Mutations in a minibinder against a Burkholderiales helix-turn-helix protein

The target was a helix-turn-helix domain-containing protein from Burkholderiales, possibly one domain of it: MSNEDDVLDTVLDEREVEIAKAAQRCIVAALDHSRAVSVVLIEEGAEHTNDGSPTLQLPPKILRLFADMLGFLSQGKPVAVIPKEMDLTTQQAAMMLNISRPYLVRMLDAGEIPFHKVGSHRKVTFDDVRVFKEKRRARSLDALRELSEQAQEQGMGY

The starting binder was an 89-residue, three-helix minibinder: SELDEALRAFAEAIKKLADALGEEVEIPEDADNKELAEFASEPLDKYMDKFVEAYRSGSGNPEYMRLFQNLVKAFLRLLAVQRELAERQ

Backbone model:
Amino acid sequence: MSNEDDVLDTVLDEREVEIAKAAQRCIVAALDHSRAVSVVLIEEGAEHTNDGSPTLQLPPKILRLFADMLGFLSQGKPVAVIPKEMDLTTQQAAMMLNISRPYLVRMLDAGEIPFHKVGSHRKVTFDDVRVFKEKRRARSLDALRELSEQAQEQGMGY
Amino acid sequence: SELDEALRAFAEAIKKLADALGEEVEIPEDADNKELAEFASEPLDKYMDKFVEAYRSGSGNPEYMRLFQNLVKAFLRLLAVQRELAERQ
């Protein structure tokens, strides 16, 4: 049950919606690296120097929280906890995984993520998408570790 | 300045969330923007797991949801200020 204060606090104007959608996309793209994000802040009226700029450090789990809320706020809906069993459309699942919808459909049809149909529409539970996202993140971390070892041998540093 | 105001509001939203979770966070009144960014960053890192757990378990707690919404809205206002400043380059 929502209350009036929660609804009023979730309303964004058009400019805020655009920024929220852009930020969500950037955050979702960054989350596969499991690293803190540094945001270098531009100061009003000051000459830009990199040695003195204010910098925010945003840990990956905080970025994930922000991405969830930015997604709901940008749609003009109150933020709510998503039940594990909640059905997602293929577009919603693809957005959550930061992949194209056709690629997600291929993954579902190949049996990589459990799904079911409601009528002619494929549905994936929120929890099944979350579990697959964690598996992909773990595999990406293994791949980054291997690339880091290779880069050290070549003097690249990453 | 608009950055000073937005960054302080972001740090204060973090403090309110931390206070609700029983964690003490101090924001010096005379902090400049560099210090404010550091003070905002520290509790996000230090109390990260507490914040995430409260978010995931707090659907029945309107106070936690209000605090998270205010935190993300303060972040959005900070990003809006940054976009405007970047466009003036």

The site centred on the target's hydrophobic I62, L65, F66, M69 and L70. It extended to strands carrying L41 and Q57, and to a stretch running from D9 to A20. All structures and effects on binding were computed, not measured. Each mutant was compared with the parent, the best design up to that point.

In N33F+P62K+R66M, binder N33 had hydrogen-bonded to target E43 and rested on P54, while P62 and R66 had only grazed target D6. The modelled interaction got weaker. F33 reached target L41 but could not hydrogen-bond, and binder A37 left target P54 and T55, suggesting that the ring disturbed this edge.

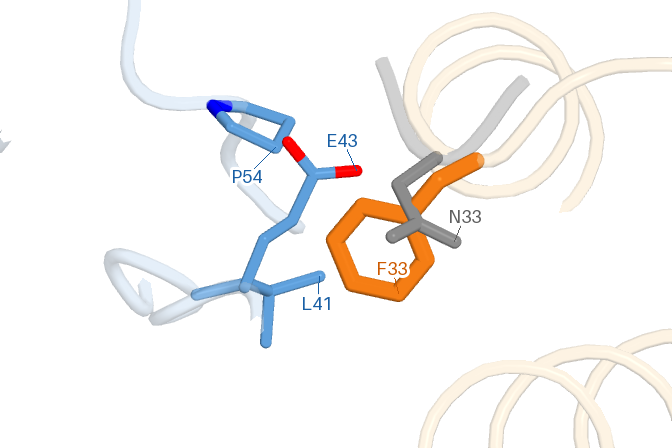
N33F beside target L41, E43 and P54, with the old side chain gray, the new one orange and target residues blue. These views use one predicted model apiece and draw its polar contacts as dashes; the text goes by what most predictions agree on, which may be fewer bonds.

L71V+K73W+L85N changed binder leucines lying against target F66 (L71) and I42 and E44 (L85), and a lysine bonded to the backbone of target D9. It was computed to be unfavorable. V71 and N85 kept their partners, and N85 added a hydrogen bond, but W73 touched only target L12. Losing D9 may have outweighed the gain.

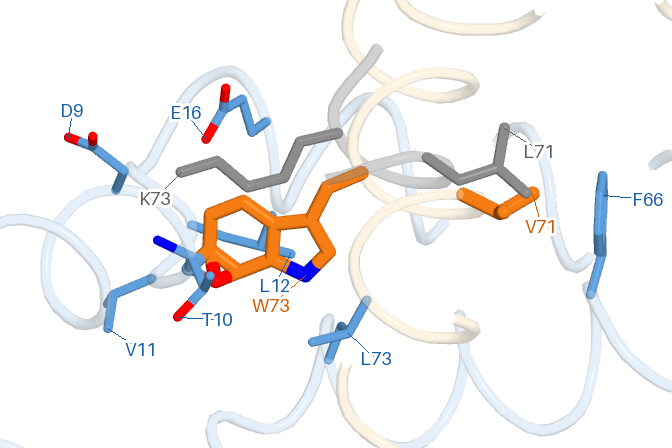
K73W and L71V near target D9, L12 and F66.

L3W+K34Q+V72W+Q82F replaced two well-connected binder residues: V72, set among target F66, M69, L70 and L73, and Q82, hydrogen-bonded to the backbone of target I42. L3 had touched target L41 and E43, and K34 very little. The modelled interface deteriorated severely, leaving no reliable placement for the binder. Three new aromatic rings may have been too bulky together.

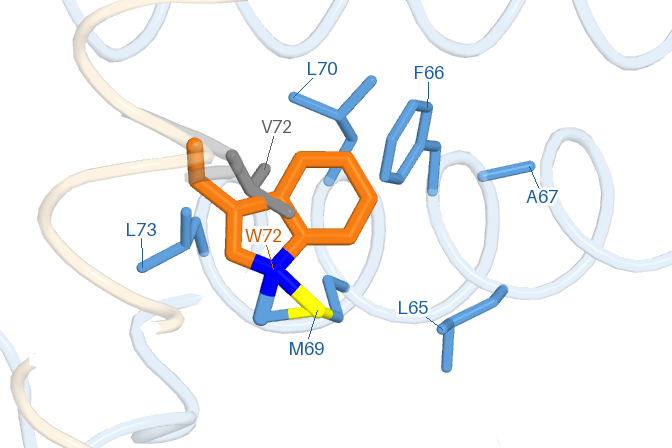
V72W among target F66, M69, L70 and L73.

In A37V+L44K+Y55L+L79T, the old binder residues had met target P54 and T55 (A37), I62 (L44), and L65, D68 and M69 (Y55), while L79 brushed I19. The combination was expected to hurt greatly, and no convincing complex emerged. A charge facing target I62 and the loss of the tyrosine ring were both plausible causes.

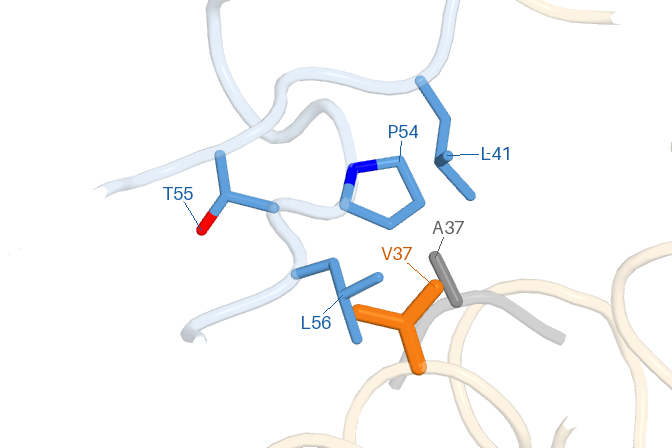
A37V near target P54, T55 and L56.

K34P+R56H+V72W+K73R altered two peripheral binder residues, along with V72 in the hydrophobic centre and K73 at target D9. The modelled interaction weakened. W72 kept target M69 and L70 but exchanged F66 and L73 for L12, and R73 lost the D9 bond. Binder L76 also left target L12 and I19, so the tryptophan may have crowded its neighbours.

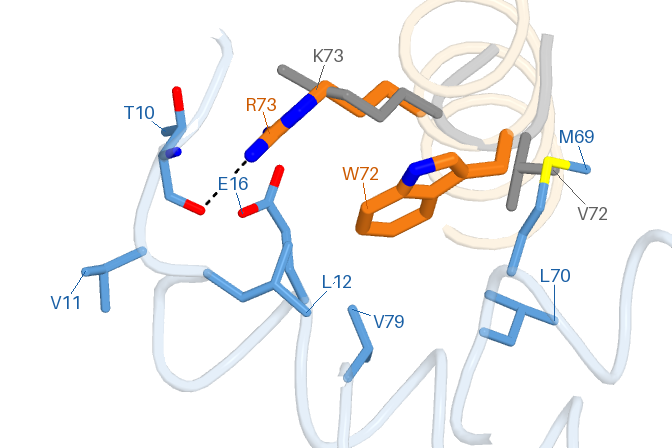
V72W and K73R near target T10, L12, M69 and L70.

S1E+A37P+Y55D+F68Y removed the binder's Y55 and F68, which both covered target L65 and M69, as well as A37 beside P54 and the marginal S1. It was computed to be highly unfavorable, with no dependable binding geometry. Proline could have distorted the second helix, and aspartate would have faced both hydrophobic surface and the like charge of target D68.

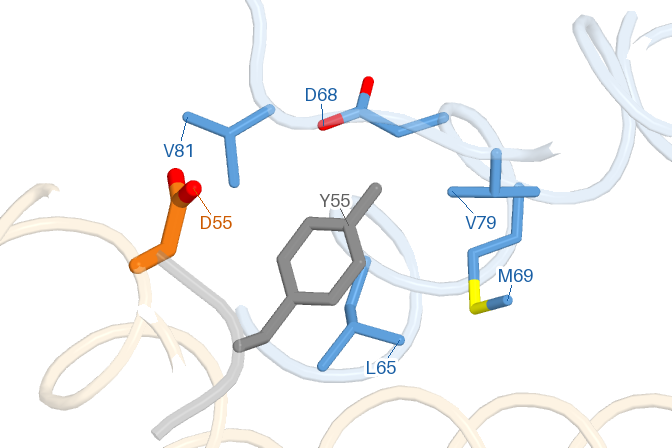
Y55D, laid onto the parent's pose, near target L65, D68 and M69.

Q82R+L85H+A86P changed three binder residues around target I42, including the glutamine bonded to its backbone. This was expected to hurt. R82 still touched I42 but made no hydrogen bond, H85 scarcely reached it, and P86 had no lasting contact. The proline may also have frayed the helix end.

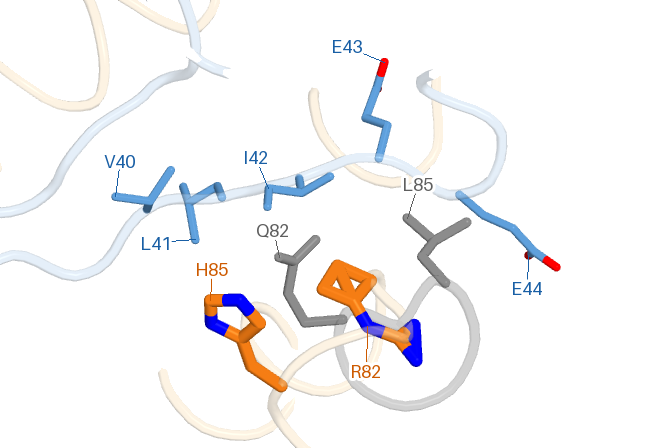
Q82R and L85H beside target residues V40 to E44.

In M48A+S59F+L85I+Q89N, binder M48 had lain on target P59, K61 and I62, S59 on V81, and L85 on I42 and E44, with Q89 just skimming I42. The modelled interface improved, and this mutant became the parent. N89 hydrogen-bonded to the backbone of target E43, G45 and A46, while I85 stayed on I42 and A48 and F59 touched less than before. A short amide suits exposed loop backbone, making N89 the likeliest contributor, although it was never tested alone.

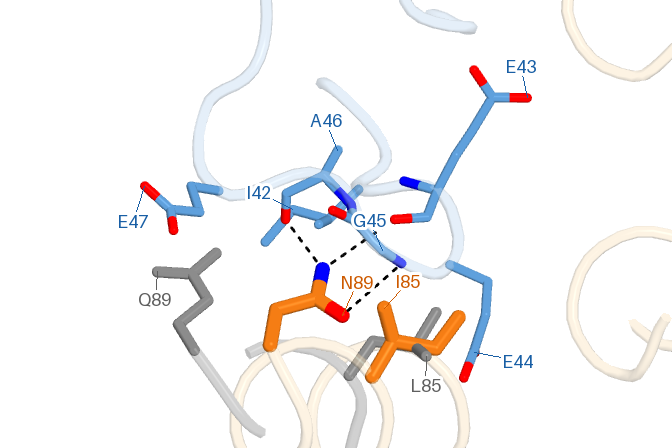
Q89N and L85I along target residues I42 to E47, with the old binder laid onto the new pose.

K34Y+A80W+Q82I replaced binder K34 and A80, barely in reach of target P54 and I19 respectively, and the backbone-bonded Q82. The result was computed to be unfavorable. Y34 bonded to the backbone of target G52, and W80 covered R15 and I19. However, I82 could not hydrogen-bond, and binder N33 and A37 lost target P54, so the added contacts apparently displaced useful ones.

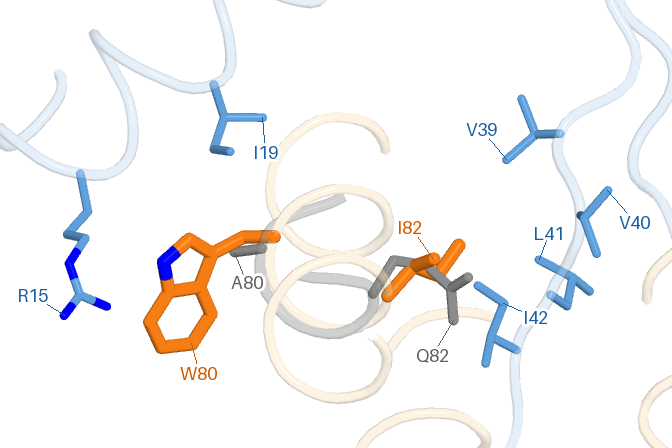
Q82I and A80W near target L41, I42, R15 and I19.

F10S+D45W+Q82W took binder F10 from its place against target L56 and F66, D45 from the fringe of P59, and Q82 from I42. The modelled interaction became much weaker. The binder shifted, and the tryptophans bonded to the backbone of target Q57 and V40, but S10 held nothing. These new contacts probably could not repay the lost hydrophobic packing and altered fit.

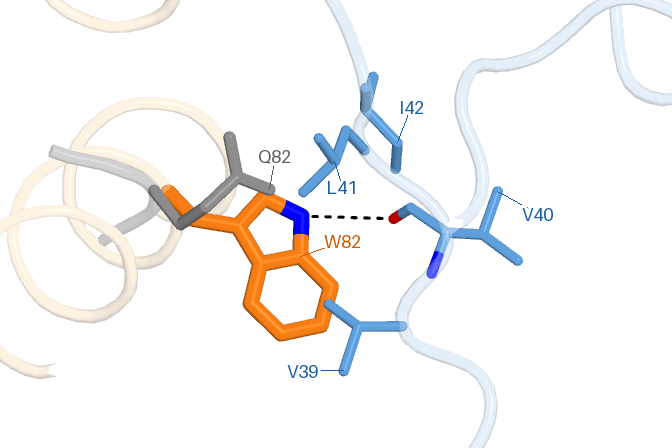
Q82W beside target V39, V40, L41 and I42.

In R56E+L76V+A80L, binder R56 had lacked a stable partner, L76 had contacted target L12, I19, A20 and L70, and A80 had grazed I19. The set was expected to help and was carried forward as the parent. V76 sat against target E16 and A20, L80 reached R15, and E56 remained free. Binder L7 gained target L56, and N33 recovered a bond to E43 lost with the previous parent. Moving bulk one helical turn along may have seated the binder better, though the contacts did not single out a cause.

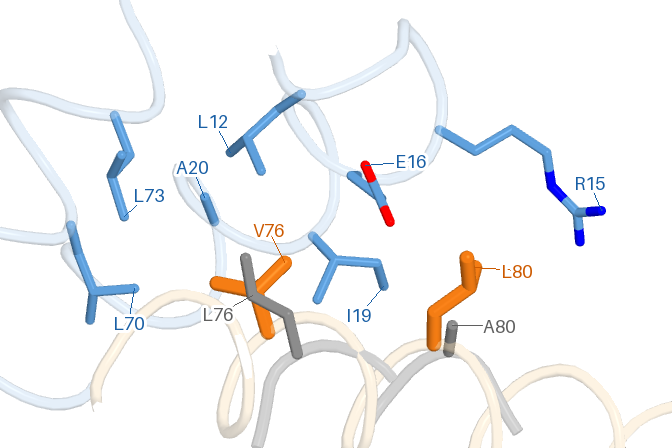
L76V and A80L near target R15, E16, I19 and A20.

L80M+R83Y+E84Y changed the binder's leucine on target R15 and two salt-bridging residues, R83 with target E18 and E84 with R15. The modelled interface deteriorated. M80 packed against target E16 and I19, but the tyrosines hardly touched anything. This charged helix face seemed to prefer complementary charges to aromatic rings.

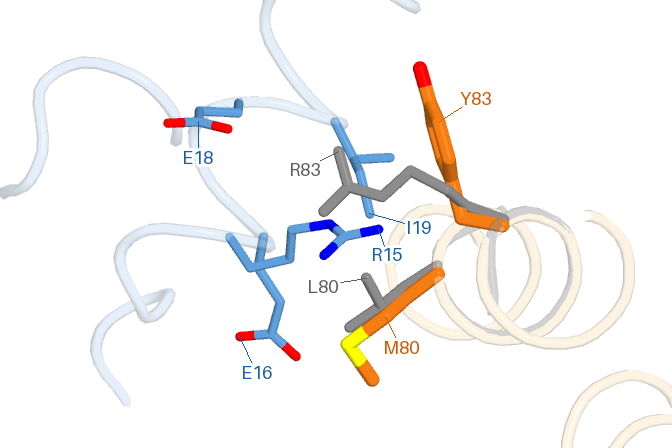
L80M and R83Y near target R15, E16, E18 and I19.

N33Y+K34T+Q82W+R88G replaced the lightly engaged K34 and three binder residues with polar links: N33 to target E43, Q82 to I42 and R88 to E44. It was expected to hurt substantially. All three links vanished, with Y33 touching only target P54 and W82 turning to L56. Their joint loss probably loosened the hold on this strand and loop.

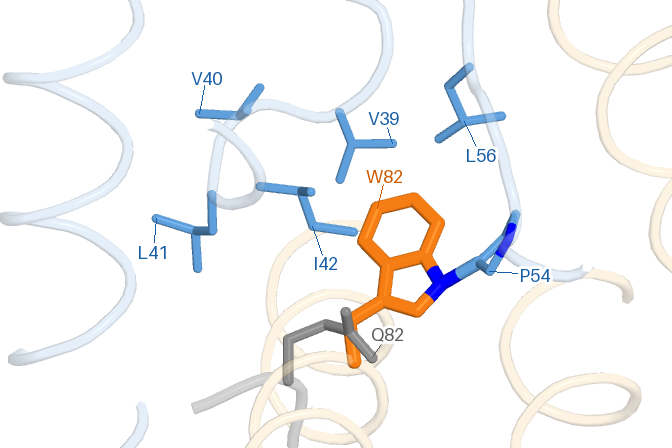
Q82W near target L41, I42, P54 and L56.

In K73L+V76F+R77H+Q82M, binder K73 and Q82 had bonded to target backbone, V76 had rested on target E16 and A20, and R77 had formed a salt bridge with E16. The modelled interaction got far weaker. F76 spread over target L12, I19 and L70 as well, but both hydrogen bonds and the salt bridge were gone. Extra hydrophobic contact apparently could not replace them.

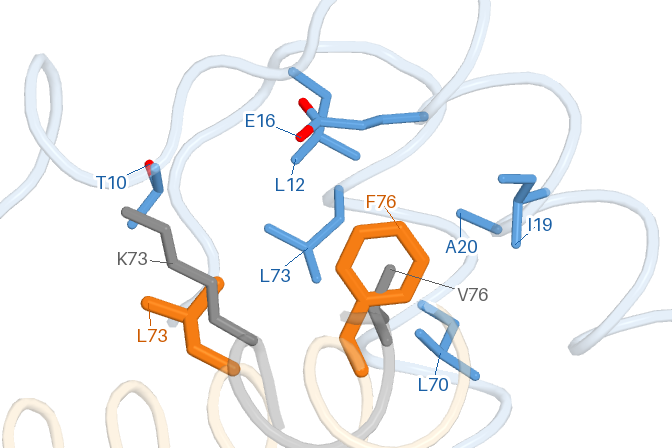
V76F and K73L near target L12, E16, I19, A20 and L70.

G60Q+F75M+Q82Y+R83L altered the binder's uninvolved G60, F75 against target V39, L58 and F66, Q82 at I42, and R83 paired with E18. It was computed to be strongly unfavorable. Q60 and Y82 bonded to the backbone of target I82 and V40, respectively, yet M75 lost V39 and L58, and L83 lost the salt bridge. Those losses probably dominated.

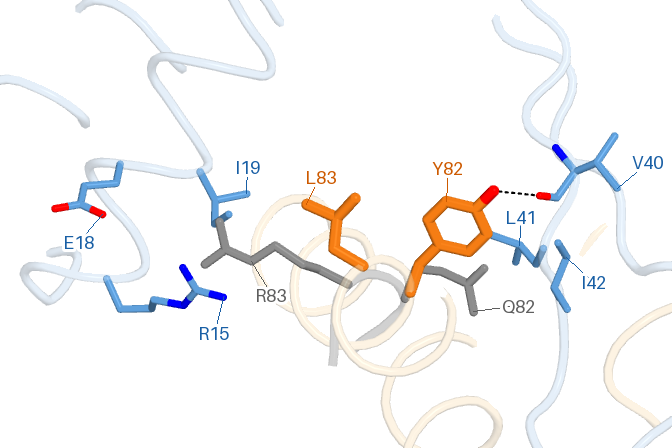
Q82Y and R83L near target V40, I42, E18 and I19.

The best design carried M48A+R56E+S59F+L76V+A80L+L85I+Q89N, and its confidently modelled interface was predicted to be far better than the starting one: SELDEALRAFAEAIKKLADALGEEVEIPEDADNKELAEFASEPLDKYADKFVEAYESGFGNPEYMRLFQNLVKAFVRLLLVQREIAERN

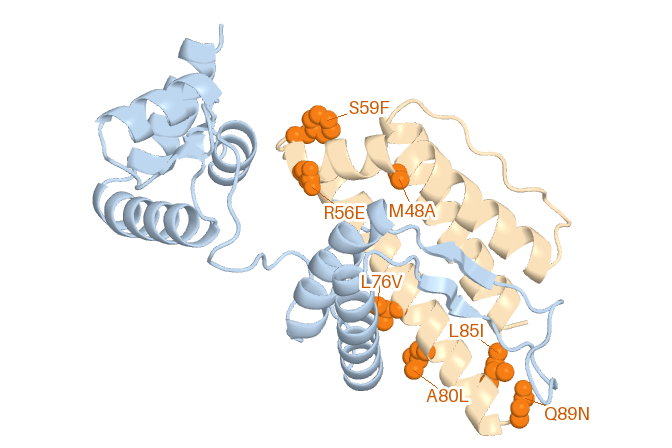
The final complex, with the target pale blue, the binder pale orange and the side chains that differ from the start as orange spheres.

Because mutations always came in groups, individual preferences remained inferences. The predictions favored a hydrophobic centre, with aromatic binder residues F10, Y55, F68 and F75 and a compact V72 over target L56, L58, L65, F66, M69 and L70. Around it they favored polar side chains that bond to target backbone: K73 to D9, Q82 to I42, and N89 to the E43 to A46 loop. They also favored complementary charges, with binder R77, R83, E84 and R88 facing target E16, E18, R15 and E44, and an aliphatic pair, V76 and L80, against the target helix from R15 to A20. They disfavored mutants that put tryptophan at binder position 72, replaced K73 or Q82, substituted the small A37, or traded hydrogen bonds and salt bridges for hydrophobic bulk.